A binder for acidic leucine-rich nuclear phosphoprotein 32 family member A faces a site of mixed chemistry. Loops present leucines and a phenylalanine alongside backbone groups and charged side chains, so a partner must cover hydrocarbon without stranding polar atoms away from water.

The target sequence is: MREARIHELNLDNCRSTAIVGLTEEFVNLESLSLINVGLTSLKGFPKLPNLKKLELSDNRISGGLNLLHGSPKLTHLNLSGNKIKGLETLDPLKEFKNLKNLDLFNCEVTSIENYRDRVFELIPSLKYLDGYDRDEKEAEDSEADDEDGNEEDDDENEVDGEGESDVCLTLACLF

The starting design, a 70-residue minibinder, is: SPPIEFKSGGISRLHVVIILYQALYGTPGSEEDIIREIVERLKPYLSEEELEEVVRRFRYYMELMRELNQ

Computed backbone of the complex, before any changes:
């Protein structure tokens, strides 16, 4: 109901080793941030069918990426600074048909032989790995969800809609 | 404000914050209705002192949002 109006949720720095309590009522959530939470496991990650961007950097995740399959629309996944060690840990990511951006910077897996080529081969949909495409050209607009990365951005007169209450709350910062 | 360290109940800060978001966006009615929901959901996990601090910070958050209109 009112939770369906939330498209972004920022839970950064909210310490936990596991995801407990996050449930499926956020049916329209498109961006979720869990940076520096201390997660060691993705067990309990809810099905978020409209999730497109997931920030999990600076946790302690070493596997279980199949647990993200309830979010088939993912386009951006940031796993930088985690405990991902081998290429086989990334196997579940090949099932994401829309995954275009993957960040693994500061993970041990980046040190394997032929890292970039092997990851691009593993994940056919992938366009950018660690900010660069297959030809090592830098991504220009790799993201930023809310567009105000630019001032008045706006494609201009087709303004639109509004994602209805795009509230980007930092309630987490007070707790 | 420094993060709250919850010592009773075995509940993580992540879980507490998720409950706060669920109550804020999922409870119809006034701010007091939302606070009542927060208290009911956290009471099994927190001491009275911890609950009072959570409510105090939540009210502060709501005041900030009214002033900033965020």
């Amino acid at each position: 109901m009112r939770e369906a109006r939330i498209h972004e949720l920022n839970l950064d720095n909210c310490r936990s080793t596991a995801i407990v309590g996050l449930t499926e009522e956020f049916v329209n959530l498109e961006s979720l941030s869990l940076i520096n939470v201390g997660l060691t496991s993705l067990k309990g990650f809810p099905k978020l069918p409209n999730l497109k961007k997931l920030e999990l950097s600076d946790n302690r995740i070493s596997g279980g990426l199949n647990l993200l399959h309830g979010s088939p629309k993912l386009t951006h996944l940031n796993l930088s600074g985690n405990k991902i060690k081998g290429l086989e840990t990334l196997d579940p990511l090949k099932e994401f048909k829309n995954l275009k951006n993957l960040d693994l910077f500061n993970c041990e897996v980046t040190s394997i032989e032929n890292y970039r080529d092997r990851v691009f081969e593993l994940i056919p949909s992938l366009k950018y790995l660690d900010g660069y495409d297959r030809d090592e050209k830098e991504a220009e607009d790799s993201e930023a969800d809310d567009e105000d990365g630019n001032e008045e951005d706006d494609d201009e007169n087709e303004v639109d809609g509004e994602g209805e209450s795009d509230v980007c709350l930092t309630l987490a910062c007070l707790f | 404000s420094p993060p709250i360290e919850f010592k009773s109940g075995g509940i993580s800060r992540l879980h507490v914050v998720i409950i706060l978001y669920q109550a804020l966006y999922g409870t119809p009615g006034s701010e007091e209705d939302i606070i009542r929901e927060i208290v009911e959901r956290l009471k099994p996990y927190l001491s009275e002192e911890e609950l009072e601090e959570v409510v105090r910070r939540f009210r502060y958050y709501m005041e900030l949002m009214r002033e900033l209109n965020q």

Its first helix lies along the target's N-terminal region, while its third helix and an early loop meet the target's C-terminal end. All structures and changes in binding described here are computed, and none is measured. Every replacement is in the binder, and each variant is built on and compared with the running best, initially the starting design.

The first variant is Arg13Met + Leu14Lys + Val54Ala. Arg13 hydrogen-bonds to the backbone of target Asn13 and Phe175, Leu14 rests against target Leu11 and Leu34, and Val54 meets target Phe175. The predicted effect is strongly negative, and the binder cannot be placed reliably. Putting a lysine charge among leucines may be costly.

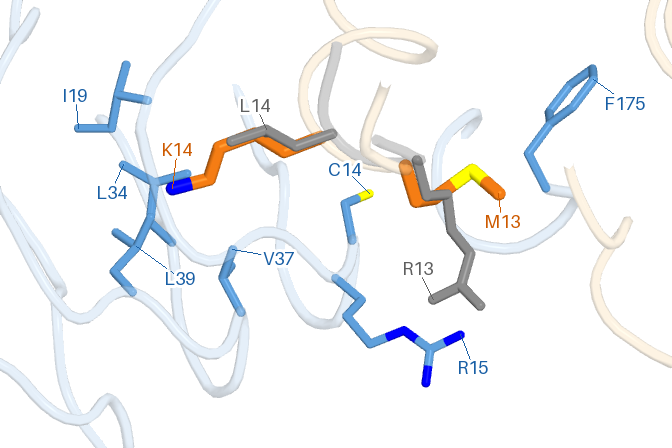
Leu14Lys and Arg13Met laid onto the earlier pose near target Cys14, Leu34 and Phe175, with old side chains gray, new ones orange and target residues blue. Dashes in these pictures mark polar contacts in a single prediction; the text counts only contacts that most of the models share.

His15Thr + Ile18Ala + Leu20Ile alters the first helix, where His15 touches target Val20 and Gly21, Ile18 target Leu11, Gly21 and Leu22, and Leu20 target Leu171 and Phe175. The variant is far inferior by the score, with no dependable binding geometry. Alanine probably leaves Ile18's nonpolar space unfilled.

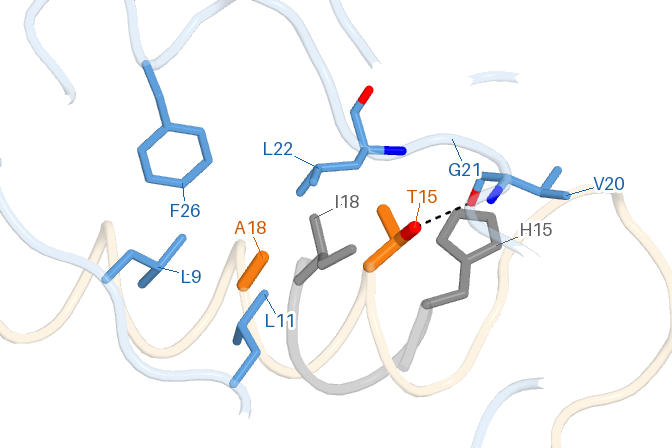
Ile18Ala and His15Thr near target Leu11, Val20 and Leu22.

In Val17Met + Leu20Thr + Gln70Ala, Leu20 changes with Val17, which lies against target Cys14 and Ala172, and Gln70, which has no regular partner. The variant comes out far behind in the prediction, its placement uncertain. Methionine may crowd the site, while threonine offers less hydrocarbon than leucine.

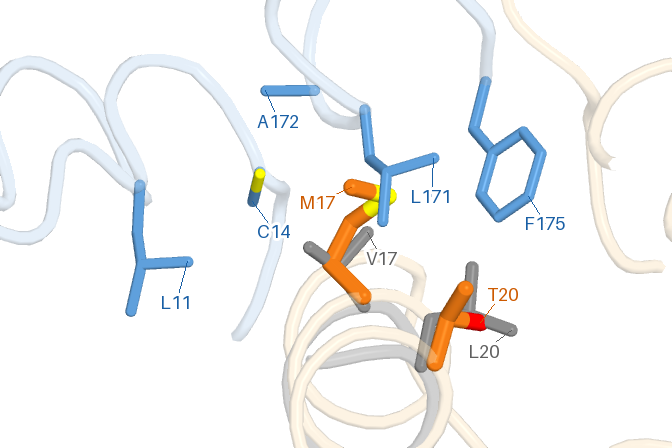
Val17Met and Leu20Thr near target Cys14, Leu171 and Phe175.

Next comes Ser12Ala + Arg13Lys + Leu64Met. Ser12 hydrogen-bonds to target Ser16, Arg13 sits near the like charge of target Arg15, and Leu64 grazes target Leu174. The variant is superior by the score and becomes the running best. Ala12 still touches target Ser16, without the bond, and Met64 brushes target Cys168. Lys13 keeps the backbone bond to target Phe175, and its charge is no longer close to target Arg15. Reduced repulsion is a plausible reason, though no replacement is isolated.

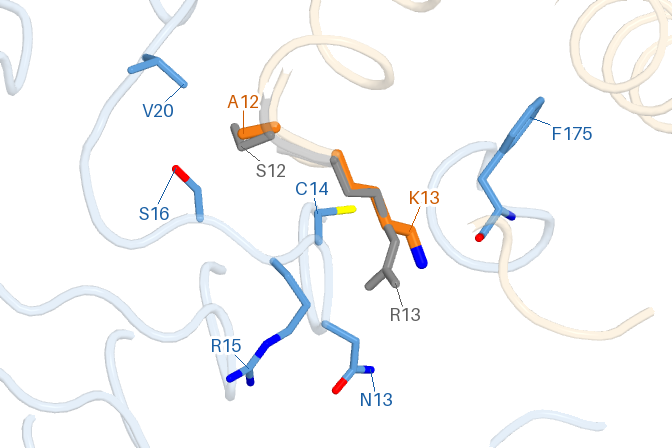
Arg13Lys and Ser12Ala near target Arg15, Ser16 and Phe175.

Ile18Thr + Gly26Thr + Tyr61Gln involves Ile18's contact with the target leucines, Gly26's faint approach to target Arg2 and Glu3, and Tyr61's cover of target Thr170, Leu171 and Leu174. The predicted effect is large and negative, and no reliable complex emerges. Smaller polar side chains probably suit both leucine patches poorly.

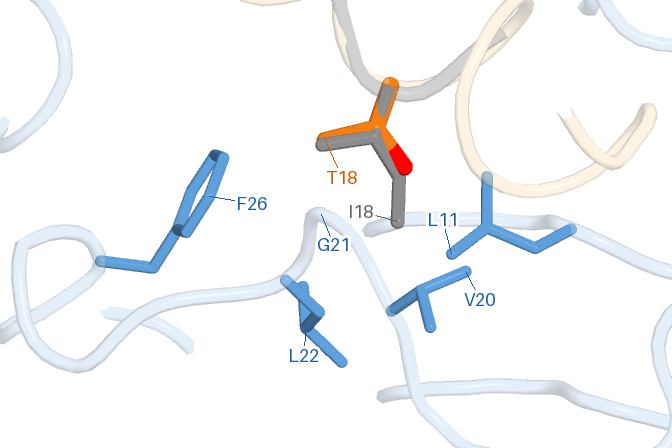
Ile18Thr near target Leu11, Gly21 and Leu22.

Leu20Ala + Gln22Trp + Tyr25Phe follows. Leu20 touches target Phe175, Gln22 hydrogen-bonds to target Glu25 and the Gly21 backbone, and Tyr25 leans on target Arg2 and Ile6. This variant falls far behind in the prediction. Ala20 keeps its partner, but Trp22 trades its bonds for contact with target Phe26, and Phe25 only skims target Arg5. Lys13 and Leu14 also lose their backbone bonds to target Arg15, suggesting a disturbance along the helix.

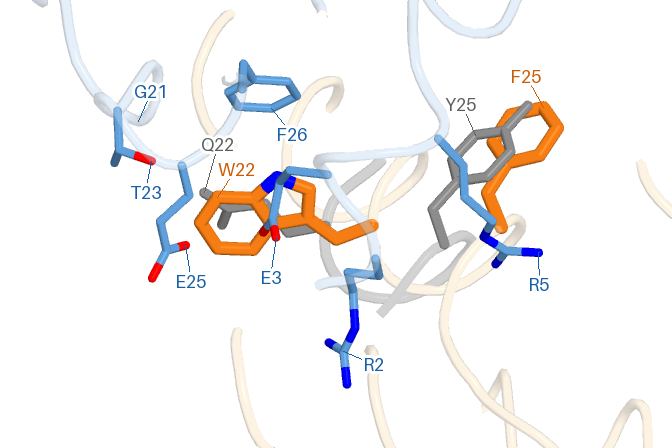
Gln22Trp and Tyr25Phe near target Arg2, Glu25 and Phe26.

Ile18Leu + Thr27Gln + Tyr61Val revisits Ile18 and Tyr61, each against target leucines, and adds Thr27, which just reaches target Arg2. The result is inferior by the score. Leu18 retains isoleucine's partners and Gln27 finds none, while Val61 reaches only target Leu171. Losing the ring's broad coverage is a likely cost, although Gln22 also switches its bonding to target Glu3.

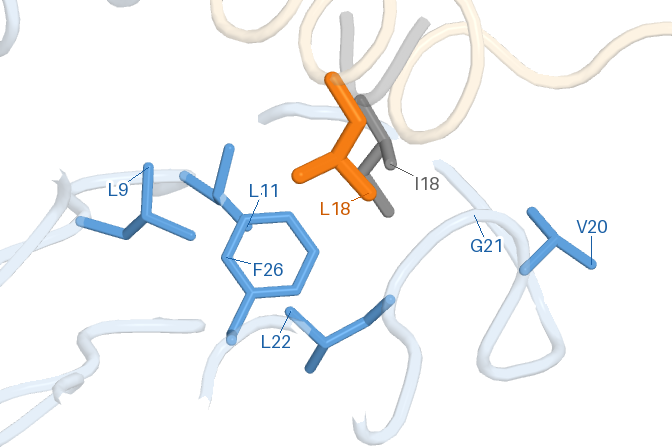
Ile18Leu near target Leu11, Gly21 and Leu22.

In Ile4Met + Leu20Glu + Gln22Glu, Ile4 and Leu20 both start against target Phe175, with Ile4 also pairing backbone to backbone, and Gln22 bonds to target Glu25. The predicted effect is heavily negative, leaving the binder's position unresolved. Glu20 would bring charge to a nonpolar surface, and Glu22 could repel nearby target glutamates.

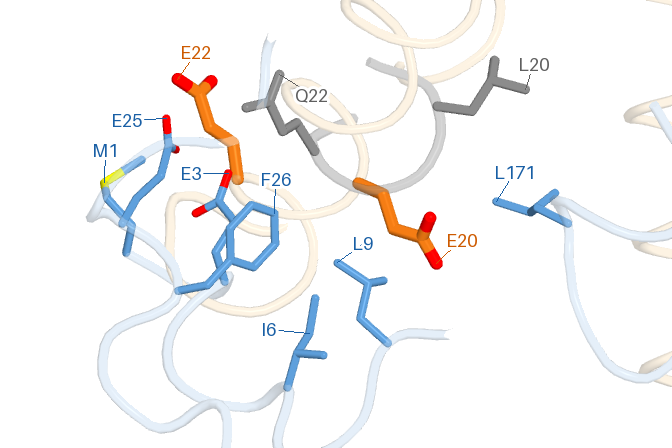
Leu20Glu and Gln22Glu laid onto the earlier pose near target Glu3, Glu25 and Leu171.

Lys13Ile + Val17Gln + Gly26Ala changes Lys13, in contact with target Cys14 and Phe175, Val17, against target Cys14 and Ala172, and Gly26, at the fringe of target Arg2. By the score it is much inferior. Gln17 bonds to the target Leu171 backbone and Ala26 meets target Arg2, but Ile13 loses target Phe175 and Gln22 loses its bonds. The gains apparently cannot offset these losses.

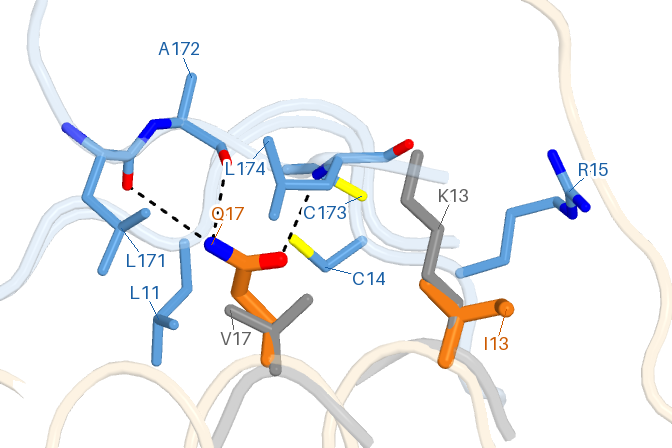
Val17Gln and Lys13Ile near target Leu11, Cys14 and Leu171.

Pro3Met + Phe6Leu + Tyr21Met combines two loop changes with one in the first helix. Pro3 brushes target Phe175 and Phe6 has no lasting contact, whereas Tyr21 lies against target Leu9, Leu11 and Leu171 and bonds to the Leu171 backbone. The prediction puts the variant far behind, without a trustworthy arrangement. Methionine lacks tyrosine's ring and hydroxyl, and either could matter.

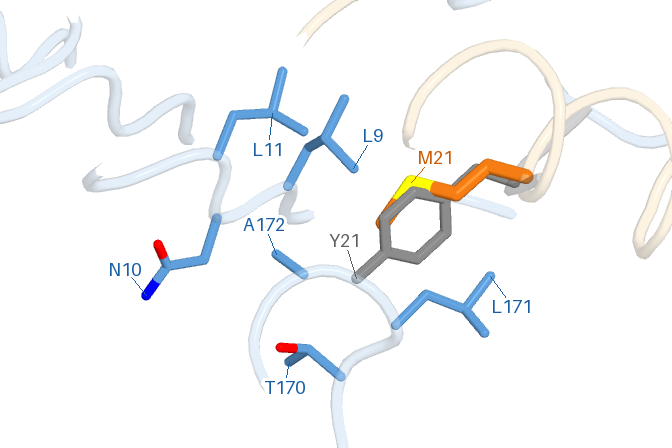
Tyr21Met near target Leu9, Leu11 and Leu171.

For Leu14Phe + Met64Ile + Leu68His, the old contacts are Leu14's with target Leu11, Cys14 and Ser16, and slight ones from Met64 to target Cys168 and Leu68 to target Leu169. The predicted effect is sharply negative. Phe14 adds target Ile19, Val20, Leu34 and Val37, His68 meets target Leu169, and Ile64 grazes it. Yet Lys13 loses its bond to target Arg15, and Tyr21 leaves target Leu11. The bulky ring may displace its neighbours.

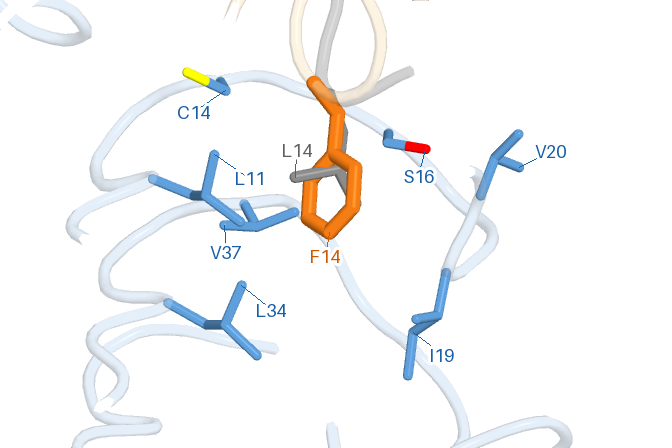
Leu14Phe near target Leu11, Ile19, Leu34 and Val37.

Phe6Tyr + Tyr21Phe + Val54Arg concerns the unengaged Phe6, Tyr21 with its bond to target Leu171, and Val54 beside target Phe175. The variant proves far inferior by the score. Tyr6 remains unengaged, and Phe21 keeps all three leucines but loses the bond. Arg54 still touches target Phe175, while Ile4 loses its hold there. Either the missing hydroxyl or the long arginine could be responsible.

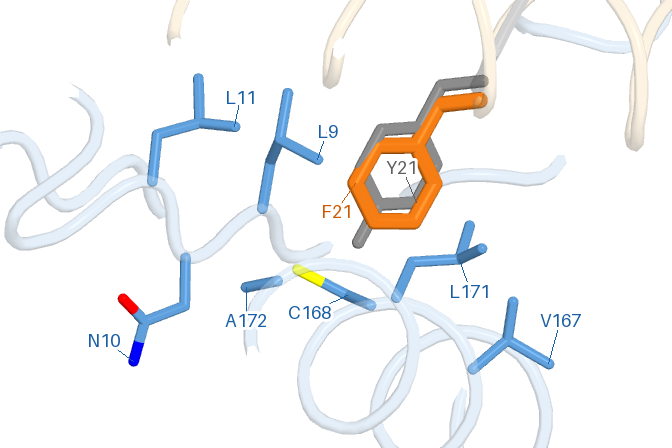
Tyr21Phe near target Leu9, Leu11 and Leu171.

Tyr21Asn + Gln22Tyr + Tyr25Thr replaces the ring among the target leucines, the amide bonded to target Gly21 and Glu25, and the ring against target Arg2 and Ile6. It comes out a long way behind in the prediction, with no settled binding mode. Asparagine and threonine probably cover too little of the surface that the rings occupied.

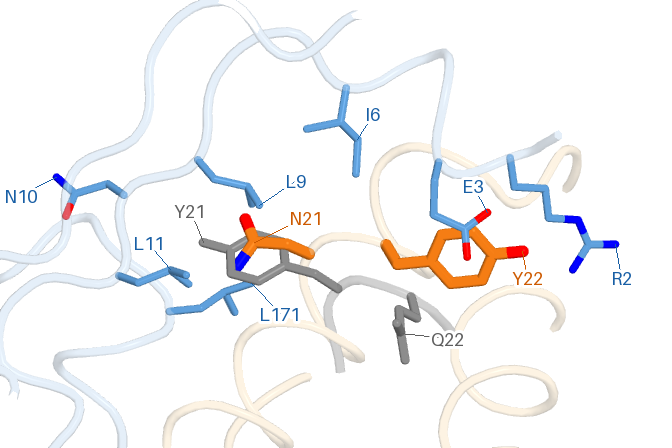
Tyr21Asn and Gln22Tyr near target Glu3, Ile6, Leu9 and Leu171.

In Ile4Lys + Leu14Phe + Val54Glu, Ile4 and Val54 begin against target Phe175, and Leu14 against target Leu11, Cys14 and Ser16. The predicted effect is again strongly negative, and the complex is poorly defined. Two charges replacing the phenylalanine's nonpolar neighbours may compound any crowding from Phe14.

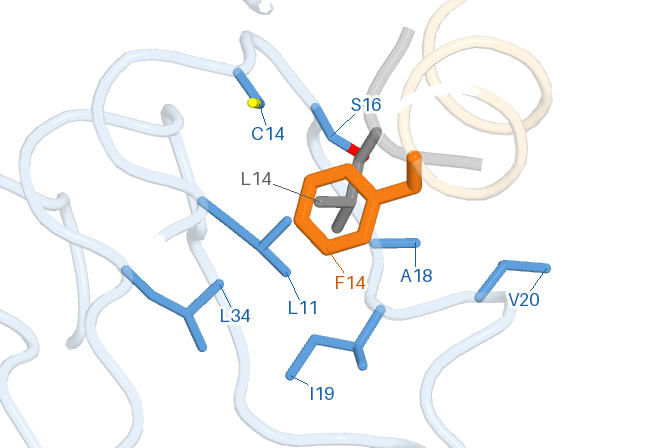
Leu14Phe near target Leu11, Cys14 and Ser16.

Phe6Leu + Tyr21Met + Val54Pro returns to the free Phe6, to Tyr21 among the target leucines and to Val54 at target Phe175. The score ranks it as greatly inferior. Leu6 makes no steady contact, Met21 keeps the leucines without the hydrogen bond, and Pro54 scarcely reaches target Phe175. Ile4 and Gln22 lose bonds too. Proline may distort the third helix, adding to the loss at position 21.

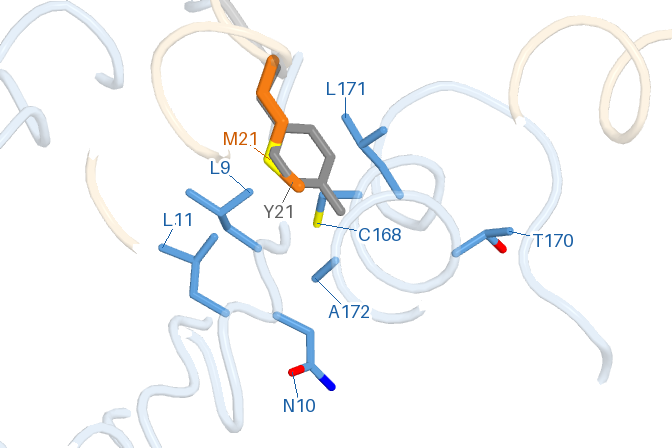
Tyr21Met near target Leu9, Leu11 and Leu171.

Leu14Gln + His15Glu + Arg57Tyr changes Leu14, against target Leu11, Cys14 and Ser16, His15, against target Val20 and Gly21, and Arg57, which touches target Phe175 and bonds to the Leu174 backbone. The variant comes out far ahead in the prediction and becomes the running best. The binder shifts: Gln14 hydrogen-bonds to the backbone of target Ala18 and Val20 and touches Ile19, while Glu15 stays against target Val20. Tyr57 bonds to the target Thr170 backbone and covers target Leu171, Cys173 and Leu174. Phe6 and Val16 take up target Phe175 as Ile4 releases it. A neutral amide can satisfy loop backbone as both donor and acceptor, unlike lysine or phenylalanine side chains, and tyrosine combines bonding with nonpolar cover. Both may contribute, but their shares cannot be separated.

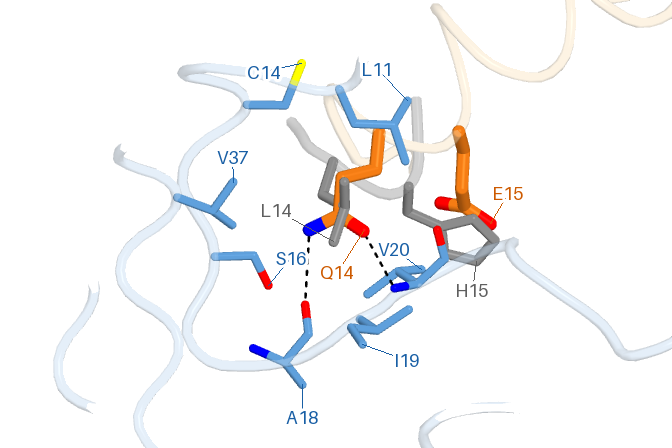
Leu14Gln and His15Glu near target Ala18, Ile19 and Val20.

The best design overall carries Ser12Ala + Arg13Lys + Leu14Gln + His15Glu + Arg57Tyr + Leu64Met. It is far superior to the start by the score, and its interface is predicted with confidence.

Its sequence is: SPPIEFKSGGIAKQEVVIILYQALYGTPGSEEDIIREIVERLKPYLSEEELEEVVRYFRYYMEMMRELNQ

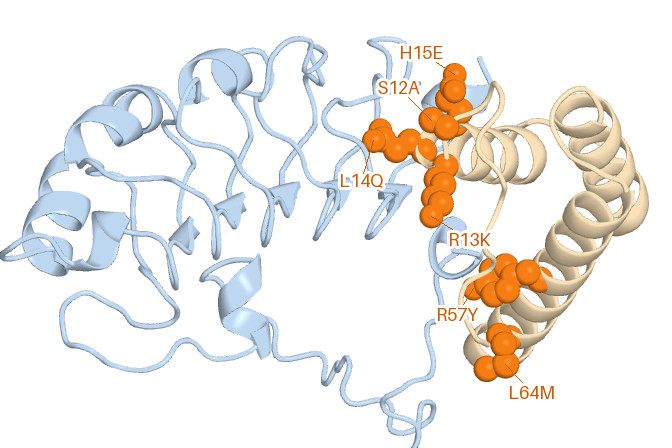
The whole final complex, target pale blue and binder pale orange, with side chains that differ from the start as orange spheres.

Because replacements always come in groups, the lessons for single positions are inferences. The predictions favor a nonpolar core of binder Val17, Ile18 and Leu20 against target Leu11, Leu22 and Leu171, with Val54 beside target Leu174 and with Phe6, Lys13 and Val16 around target Phe175. They favor tyrosines at binder positions 21, 57 and 61 around target Leu171, the first two also bonding to backbone, which for Tyr21 is finally that of target Asn10. At the margins they favor binder Tyr25 against target Ile6 and neutral glutamines, at 14 for the target's Ala18 to Val20 loop and at 22 for its acidic edge.

The predictions argue against shrinking or charging the core, removing the interface tyrosines, lengthening Val17, putting proline in the third helix, and placing aromatic bulk at binder positions 14 or 22. On this target, added contacts appear to help when they match the local chemistry, with hydrocarbon against the leucines and hydrogen-bonding groups against exposed backbone.